User: The target is inosine-5-monophosphate dehydrogenase from Candidatus Bathyarchaeota.

Target sequence: MFVKDVMTSPVVTLDEHVTSNEVANVMAEKALGCVIITNKTGKPLGIITERDLVQRVLAKNLVPSNVKAKLIMTSPLVTISPNATVTDAAKQMNSLNIRRLGVVYKGSLRGIVTSKDVLGVMPELIEIIQEKTMISCVTEINQNPDVDSSLSGYCDQCDVYSENLKLVNGENICEECQSDLGD

Starting nanobody, numbered sequentially: QVQLQESGGGLVQAGGSLRLSCAASGSSIRNYAGGWYRQAPGKEREFVATIDDDGNTAYADSVKGRFTISRDNAKNTVYLQMNSLKPEDTAVYYCAVDRGGRSSVDFENGYWGQGTQVTVSS

Backbone model:
Amino acid sequence: MFVKDVMTSPVVTLDEHVTSNEVANVMAEKALGCVIITNKTGKPLGIITERDLVQRVLAKNLVPSNVKAKLIMTSPLVTISPNATVTDAAKQMNSLNIRRLGVVYKGSLRGIVTSKDVLGVMPELIEIIQEKTMISCVTEINQNPDVDSSLSGYCDQCDVYSENLKLVNGENICEECQSDLGD
Amino acid sequence: QVQLQESGGGLVQAGGSLRLSCAASGSSIRNYAGGWYRQAPGKEREFVATIDDDGNTAYADSVKGRFTISRDNAKNTVYLQMNSLKPEDTAVYYCAVDRGGRSSVDFENGYWGQGTQVTVSS
Repeated sequence: MFVKDVMTSPVVTLDEHVTSNEVANVMAEKALGCVIITNKTGKPLGIITERDLVQRVLAKNLVPSNVKAKLIMTSPLVTISPNATVTDAAKQMNSLNIRRLGVVYKGSLRGIVTSKDVLGVMPELIEIIQEKTMISCVTEINQNPDVDSSLSGYCDQCDVYSENLKLVNGENICEECQSDLGD
Repeated sequence: QVQLQESGGGLVQAGGSLRLSCAASGSSIRNYAGGWYRQAPGKEREFVATIDDDGNTAYADSVKGRFTISRDNAKNTVYLQMNSLKPEDTAVYYCAVDRGGRSSVDFENGYWGQGTQVTVSS
């Protein structure tokens, strides 16, 4: 399951020069927990959450109309690919102690993924794993439609351990054996 | 690492002015937000003013119109011009800088100076 399958899109953005009360008004009017802050060309710069408004404006006794979004946003915006897995998103959120990631592809903001989005699919993911466990008596099917990348294990041709196996004609083949094929 | 040294504090009569300086050493603070906080005896440290790397500023309501934060990147220094001082402004004033990995008004993970005393007599 990929980030693009669970992300919120489109995202609401506001310019870096809007005031904190304008941010709050947009959040209230659209019932949003966060907004993305951009420059004038639409480049994503950061994110403001409801917690940020509480901690960085209200708790500091600042007048919201006098405080620009740029001053209180969390920057830079931490991002992830829409093609990353939900597990990758969860790991990044945990390692950086954050609950939201911007979803960016080729420099363009595509959405936001939250820890709530990840948790929302946990029951379904558990059910899928259980079904595959019951079926996996027949071996793990080629469920990796993305054909991502490096595998670790023993080469089927030479029986040497490799961290860079590729599936060739139904066999896991190491780099050395691969180069023999396509040198 | 950044080290900060405040100067310019002292005793002043109500209505007077002081200029605080916060000189940074160790690294350039050109890409840092700079800020001033103050702490009166028996009170929590409170936000006074901030300036980001682009020169945008914000002020606590109690000091707006009287205090001006500024920076001189060539001297690696942040300033606080304090005019029309009141007895309520009496506090230890702390300088802080933060690279802005979070925000320009939250310096919890930044570098802090030792503080300079400002006393305003009535």

Every structure and every effect on binding here is computed rather than measured.

What do p.Asn56Leu and p.Ser104Ala together do to the strength of the complex?

Advisor: They are predicted to strengthen it greatly. In CDR2, Asn56 only grazes the target's Lys68, Lys70 and Leu71, whereas leucine packs against all three. In CDR3, Ala104 keeps serine's packing and backbone hydrogen bond with target Leu71. Binder Asp53 loses its salt bridge to Lys70, but this candidate still becomes the best design so far.

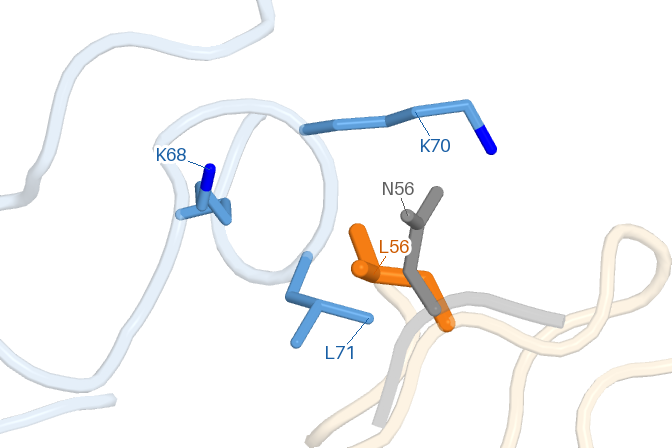
p.Asn56Leu beside target Lys68, Lys70 and Leu71, with the old side chain gray, the new one orange and target residues blue. Each close-up shows one of several predicted models, with close polar atoms joined by dashes; the text goes by what most predictions agree on, which may be fewer bonds.

User: Does reverting with p.Leu56Asn compromise recognition of the target?

Advisor: Yes, predicted recognition is compromised. Asparagine hydrogen-bonds to target Lys68 and still packs on Leu71, but no longer on either lysine. The Asp53 salt bridge returns, while binder Asp54 nears the like-charged target Glu16 and two framework contacts disappear. This isolates a benefit from Leu56, probably because it suits a surface made of leucine and the nonpolar stems of lysines. Leu56 stays.

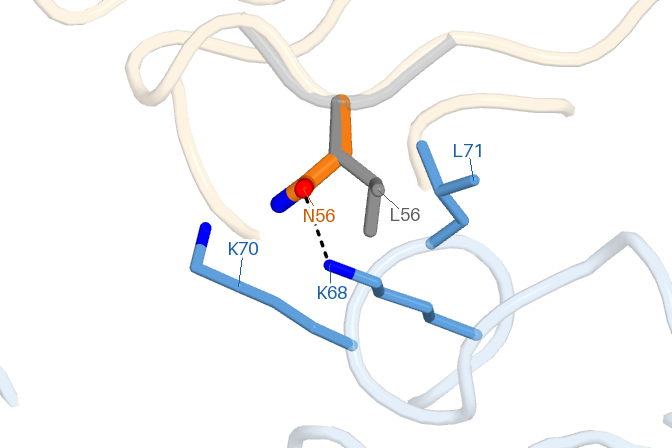
p.Leu56Asn near target Lys68, Lys70 and Leu71.

User: How would p.Leu56Tyr change the interaction with the target?

Advisor: It would be expected to weaken it. Tyrosine reaches target His17, packing and hydrogen-bonding there, and retains Lys70 and Leu71. However, it gives up Lys68, and binder Lys64 loses its hydrogen bond to target Asn66. The ring may fit this patch less well than leucine, which is kept.

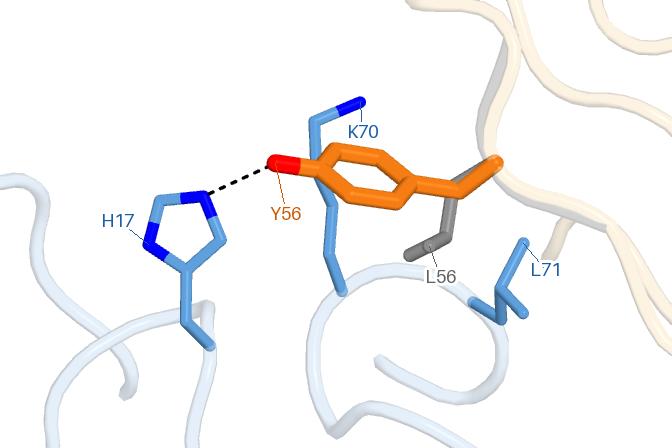
p.Leu56Tyr near target His17, Lys70 and Leu71.

User: How would you characterise the impact of p.Tyr59Met, p.Gly101Asn and p.Val105Trp on the bound state?

Advisor: The modelled bound state is strongly destabilised, with no reliable pose. Tyr59 only brushes target Leu62, and Gly101 the stretch from Thr74 to Pro76, but Val105 in CDR3 packs on Arg56, Lys60 and Ile72. Tryptophan may be too bulky there, although the three effects can't be separated.

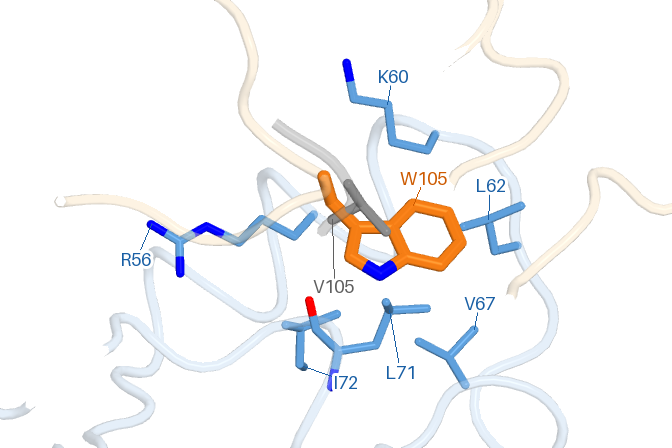
p.Val105Trp among target residues including Arg56, Lys60 and Ile72.

User: Is this binder improved by p.Asp53Tyr, p.Leu56Glu and p.Gly100Leu?

Advisor: It appears not; predicted binding worsens sharply, and the binder can't be placed with confidence. Asp53 and Gly100 have only marginal contact with target Lys70 and Ser75, respectively. Glutamate replaces the useful nonpolar Leu56 with a charge, which is one possible cause despite the lysines nearby.

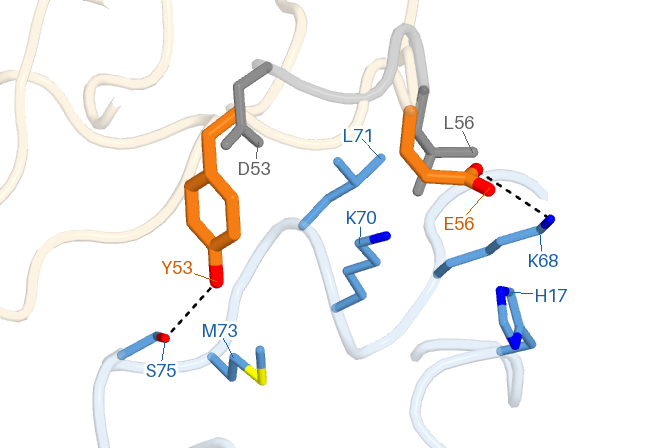
p.Leu56Glu and p.Asp53Tyr near target Lys68, Lys70 and Leu71.

User: I'm tempted to drop the candidate with p.Asp52Glu, p.Arg102Gln and p.Val105Pro. Would that mean missing a better binder?

Advisor: No, drop it; predicted binding declines steeply and no dependable pose emerges. All three original residues engage the target: Asp52 forms a salt bridge with Lys70 and packs on Leu71, Arg102 shares a backbone hydrogen bond with Ser75, and Val105 provides packing. A longer acid could misalign the bridge, or proline could distort CDR3.

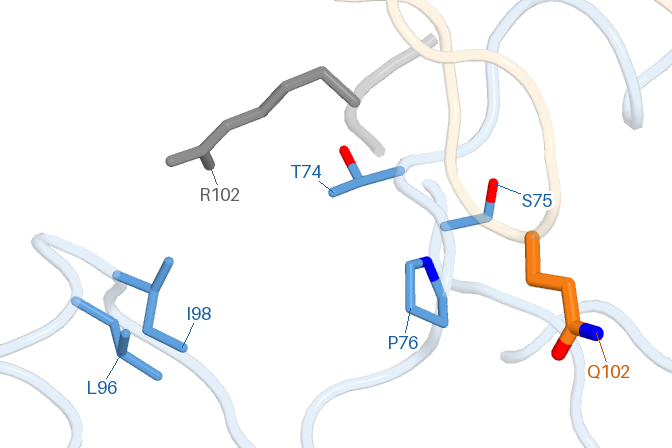
p.Arg102Gln, overlaid on the earlier pose, near target Thr74, Ser75 and Pro76.

User: What do p.Leu56Val, p.Ser103Pro and p.Asp106Pro do to the strength of the complex?

Advisor: They weaken it greatly in the prediction, leaving the binding mode uncertain. Ser103 packs on target Arg56 and Ile72, and Asp106 skims Arg56. Two prolines might bend a loop that binds partly through its backbone, while valine shortens the reach of position 56.

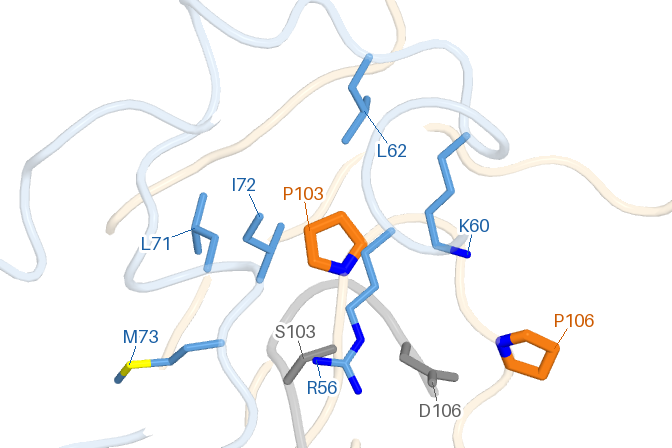
p.Ser103Pro and p.Asp106Pro, overlaid on the earlier pose, near target Arg56, Leu71 and Ile72.

User: Do p.Leu56Trp, p.Ala104Val and p.Asp106Glu compromise recognition of the target?

Advisor: Yes, predicted recognition is severely compromised, and there is no trustworthy pose. All three side chains grow. Leu56 and Ala104 both already rest on target Leu71, so crowding there is plausible but unproven.

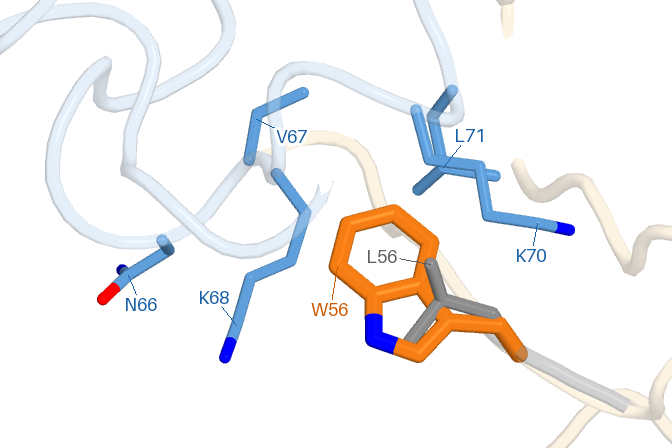
p.Leu56Trp, overlaid on the earlier pose, near target Lys68, Lys70 and Leu71.

User: How would p.Asp52Tyr, p.Gly101Tyr and p.Val105Ile change the interaction?

Advisor: They would be expected to weaken it greatly, with no convincing placement of the binder. Tyr52 lacks the charge for a salt bridge with target Lys70, and Tyr101 puts a large ring where glycine sat beside Pro76. Isoleucine is a modest change from valine, but no single substitution can be blamed.

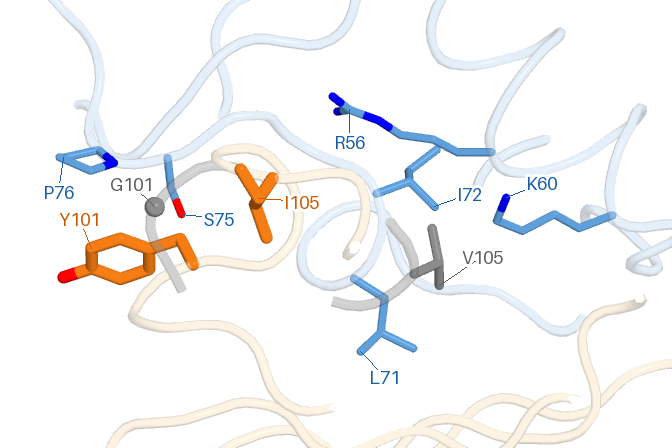
p.Gly101Tyr and p.Val105Ile, overlaid on the earlier pose, near target Arg56, Lys60, Ser75 and Pro76.

User: How would you characterise the impact of p.Tyr59Ile and p.Val105Tyr on the bound state?

Advisor: The computed bound state is heavily destabilised and its geometry unresolved. As with the tryptophan candidate, a ring replaces Val105 against target Arg56, Lys60 and Ile72. Both candidates also remove binder Tyr59, so either position could be responsible.

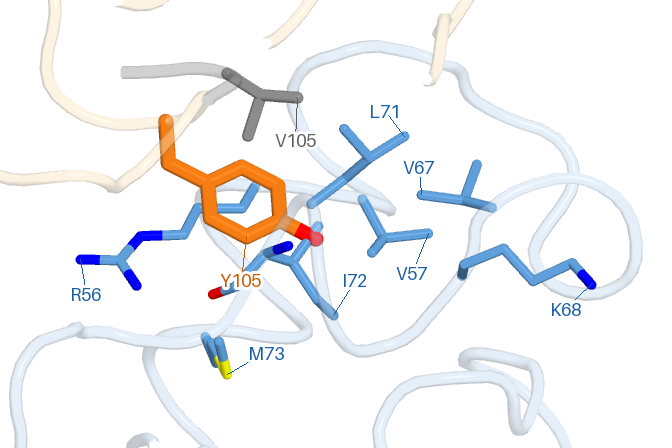
p.Val105Tyr, overlaid on the earlier pose, near target Arg56, Leu71 and Ile72.

User: Is this binder improved by p.Gly101Leu, p.Arg102Ser and p.Val105Leu?

Advisor: It appears so; predicted binding improves. Leu101 packs on target Pro76, Val78 and Leu96, a nonpolar patch that glycine leaves largely unused. Ser102 keeps the backbone hydrogen bond to Ser75. Leu105 retains valine's contacts and adds Leu62, Leu71 and a backbone hydrogen bond to Lys60. Binder Asp53 regains its salt bridge, while Asp61 loses its packing on target Val63. The credit can't be divided, and all three substitutions enter the best design so far.

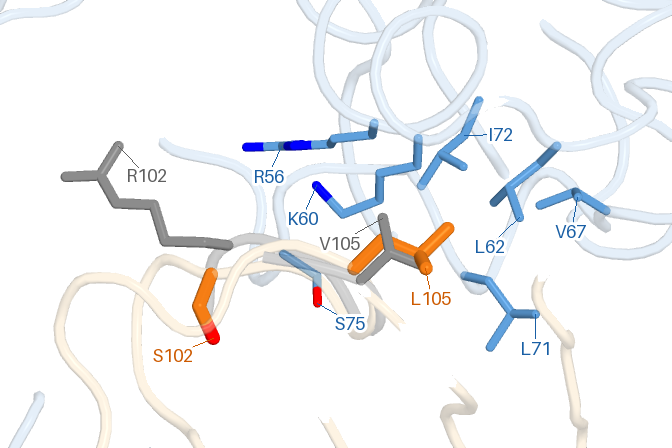
p.Val105Leu and p.Arg102Ser near target Arg56, Lys60, Leu62, Leu71 and Ser75.

User: I'm tempted to leave out p.Thr57Ile. Would I miss a better binder?

Advisor: No, leave it out; predicted binding falls sharply. Thr57 in CDR2 only grazes target Leu71, and isoleucine makes no consistent contact. The contacts don't explain so large a loss, though threonine may help shape the loop.

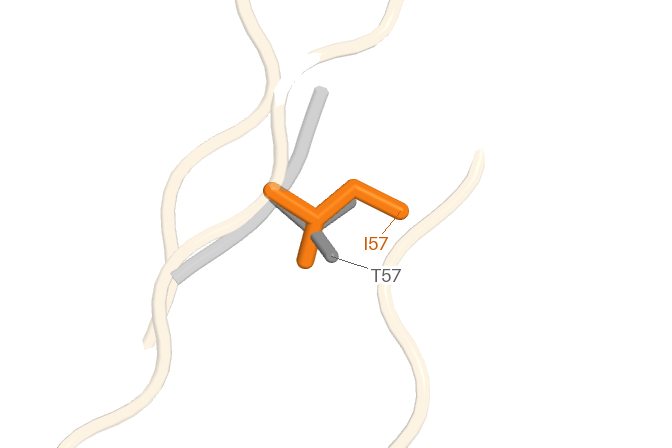
p.Thr57Ile, with no target residue close enough to be drawn.

User: What does p.Leu105Tyr do to the strength of the complex?

Advisor: It is predicted to weaken it greatly, and no reliable pose remains. This time position 105 changes alone. Leucine nestles among target Arg56, Lys60, Leu62, Leu71 and Ile72, a pocket that probably can't accommodate a long, rigid ring with a polar tip.

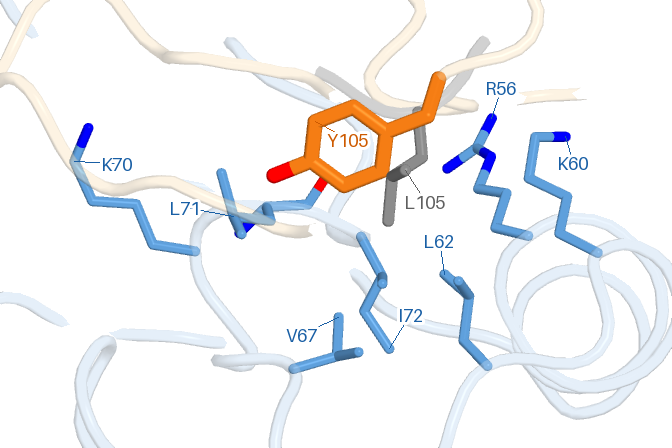
p.Leu105Tyr, overlaid on the earlier pose, among target Arg56, Lys60, Leu62, Leu71 and Ile72.

User: Do p.Leu101Phe and p.Leu105Gln compromise recognition of the target?

Advisor: Yes, modelled recognition suffers badly, and the binder's position becomes uncertain. Phenylalanine adds bulk where Leu101 meets target Pro76, Val78 and Leu96, while glutamine brings a polar amide to the largely nonpolar pocket around Leu105. Either could account for the loss.

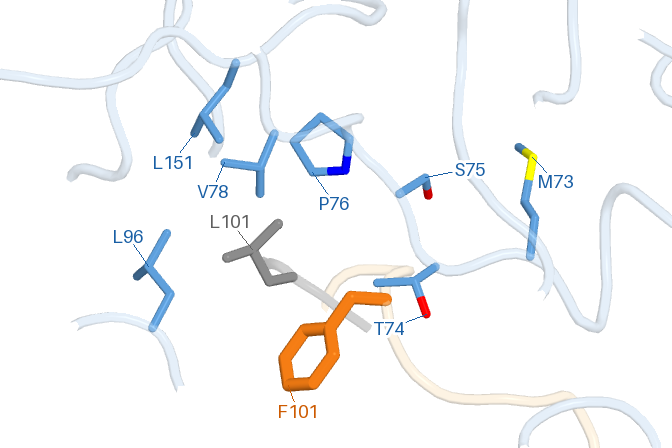
p.Leu101Phe, overlaid on the earlier pose, near target Pro76, Val78 and Leu96.

User: How would p.Asp53Ser and p.Gly100Asp change the interaction?

Advisor: They would be expected to weaken it greatly. Ser53 loses the salt bridge to target Lys70 and has no lasting contact. Gly100 lightly touches Ser75, Pro76, Leu167, Gly170 and Asn172, whereas aspartate brushes only Ser75. The first candidate improves without that bridge, so losing glycine's flexibility may also matter.

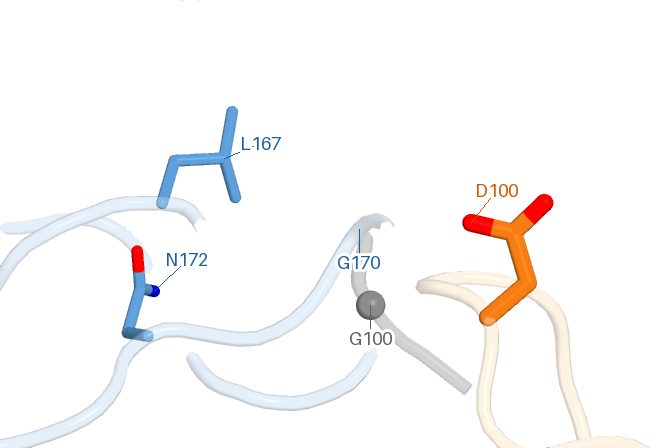
p.Gly100Asp near target Leu167, Gly170 and Asn172.

User: How would you characterise the impact of p.Leu101Gly and p.Leu105Ile on the bound state?

Advisor: Its predicted stability is essentially unaltered. Gly101 gives up leucine's packing but forms a backbone hydrogen bond with target Ser75. Ile105 still packs on Arg56, Lys60 and Leu71, but loses Leu62, Ile72 and the hydrogen bond to Lys60. Binder Tyr37 gains packing on Lys60, and binder Ser103 switches its hydrogen bond from Leu71 to Arg56. These changes may offset one another, so neither leucine looks indispensable. The best design so far keeps both.

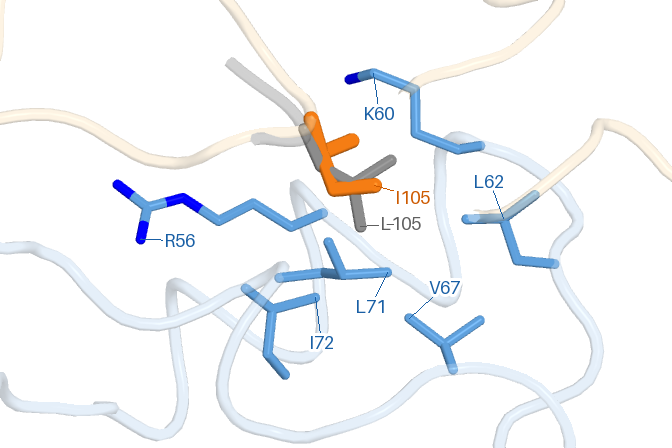
p.Leu105Ile among target residues including Arg56, Lys60 and Leu71.

User: Is this binder improved by p.Ser28Tyr?

Advisor: It appears so; predicted binding improves, and the substitution is kept. Serine and tyrosine at this CDR1 position both merely skim target Glu171, so direct contact doesn't explain the gain. In CDR3, Leu101 loses its packing on Val78 but gains a backbone hydrogen bond with Ser75, and Ser103 hydrogen-bonds to Arg56 instead of Leu71. The effect may be indirect.

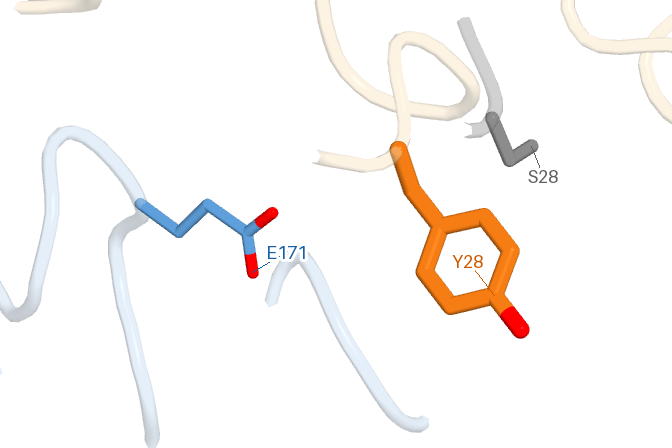
p.Ser28Tyr beside target Glu171.

User: Which design is best overall, and what does this target want from a binder?

Advisor: The best carries p.Ser28Tyr, p.Asn56Leu, p.Gly101Leu, p.Arg102Ser, p.Ser104Ala and p.Val105Leu. It has a confidently modelled interface and is predicted to bind far better than the starting nanobody.

Final sequence: QVQLQESGGGLVQAGGSLRLSCAASGSYIRNYAGGWYRQAPGKEREFVATIDDDGLTAYADSVKGRFTISRDNAKNTVYLQMNSLKPEDTAVYYCAVDRGLSSALDFENGYWGQGTQVTVSS

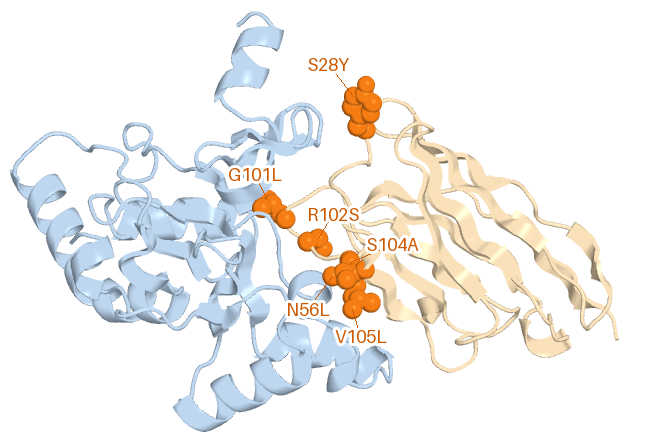
The final complex, with the target pale blue, the binder pale orange and side chains that differ from the start as orange spheres.

The predictions favour medium-sized aliphatic side chains around target Leu71: leucine at binder position 56, and leucine or perhaps isoleucine at 105, which also meets Arg56 and Lys60. Framework Phe47 adds packing on Lys60 and Leu62.

They also favour retaining the polar contacts. Binder Asp52, Asp53 and Asp54 form salt bridges with target Lys70, and Asp106 with Arg56. CDR3 binds target Ser75 through the backbone at 101 and 102, and Leu71 through the backbone of the small Ala104, while Ser103 hydrogen-bonds to Arg56. In CDR1, Arg30, Asn31 and Tyr32 hydrogen-bond around target Asp156, although none is varied here, and tyrosine is preferred to serine at 28.

The substitutions to avoid, on these predictions, are asparagine or tyrosine at 56, isoleucine at 57 and tyrosine at 105. Prolines in CDR3, rings at 101 and replacements for Asp52, Asp53, Tyr59 or Gly100 also look risky, though they appear only in combination with other changes.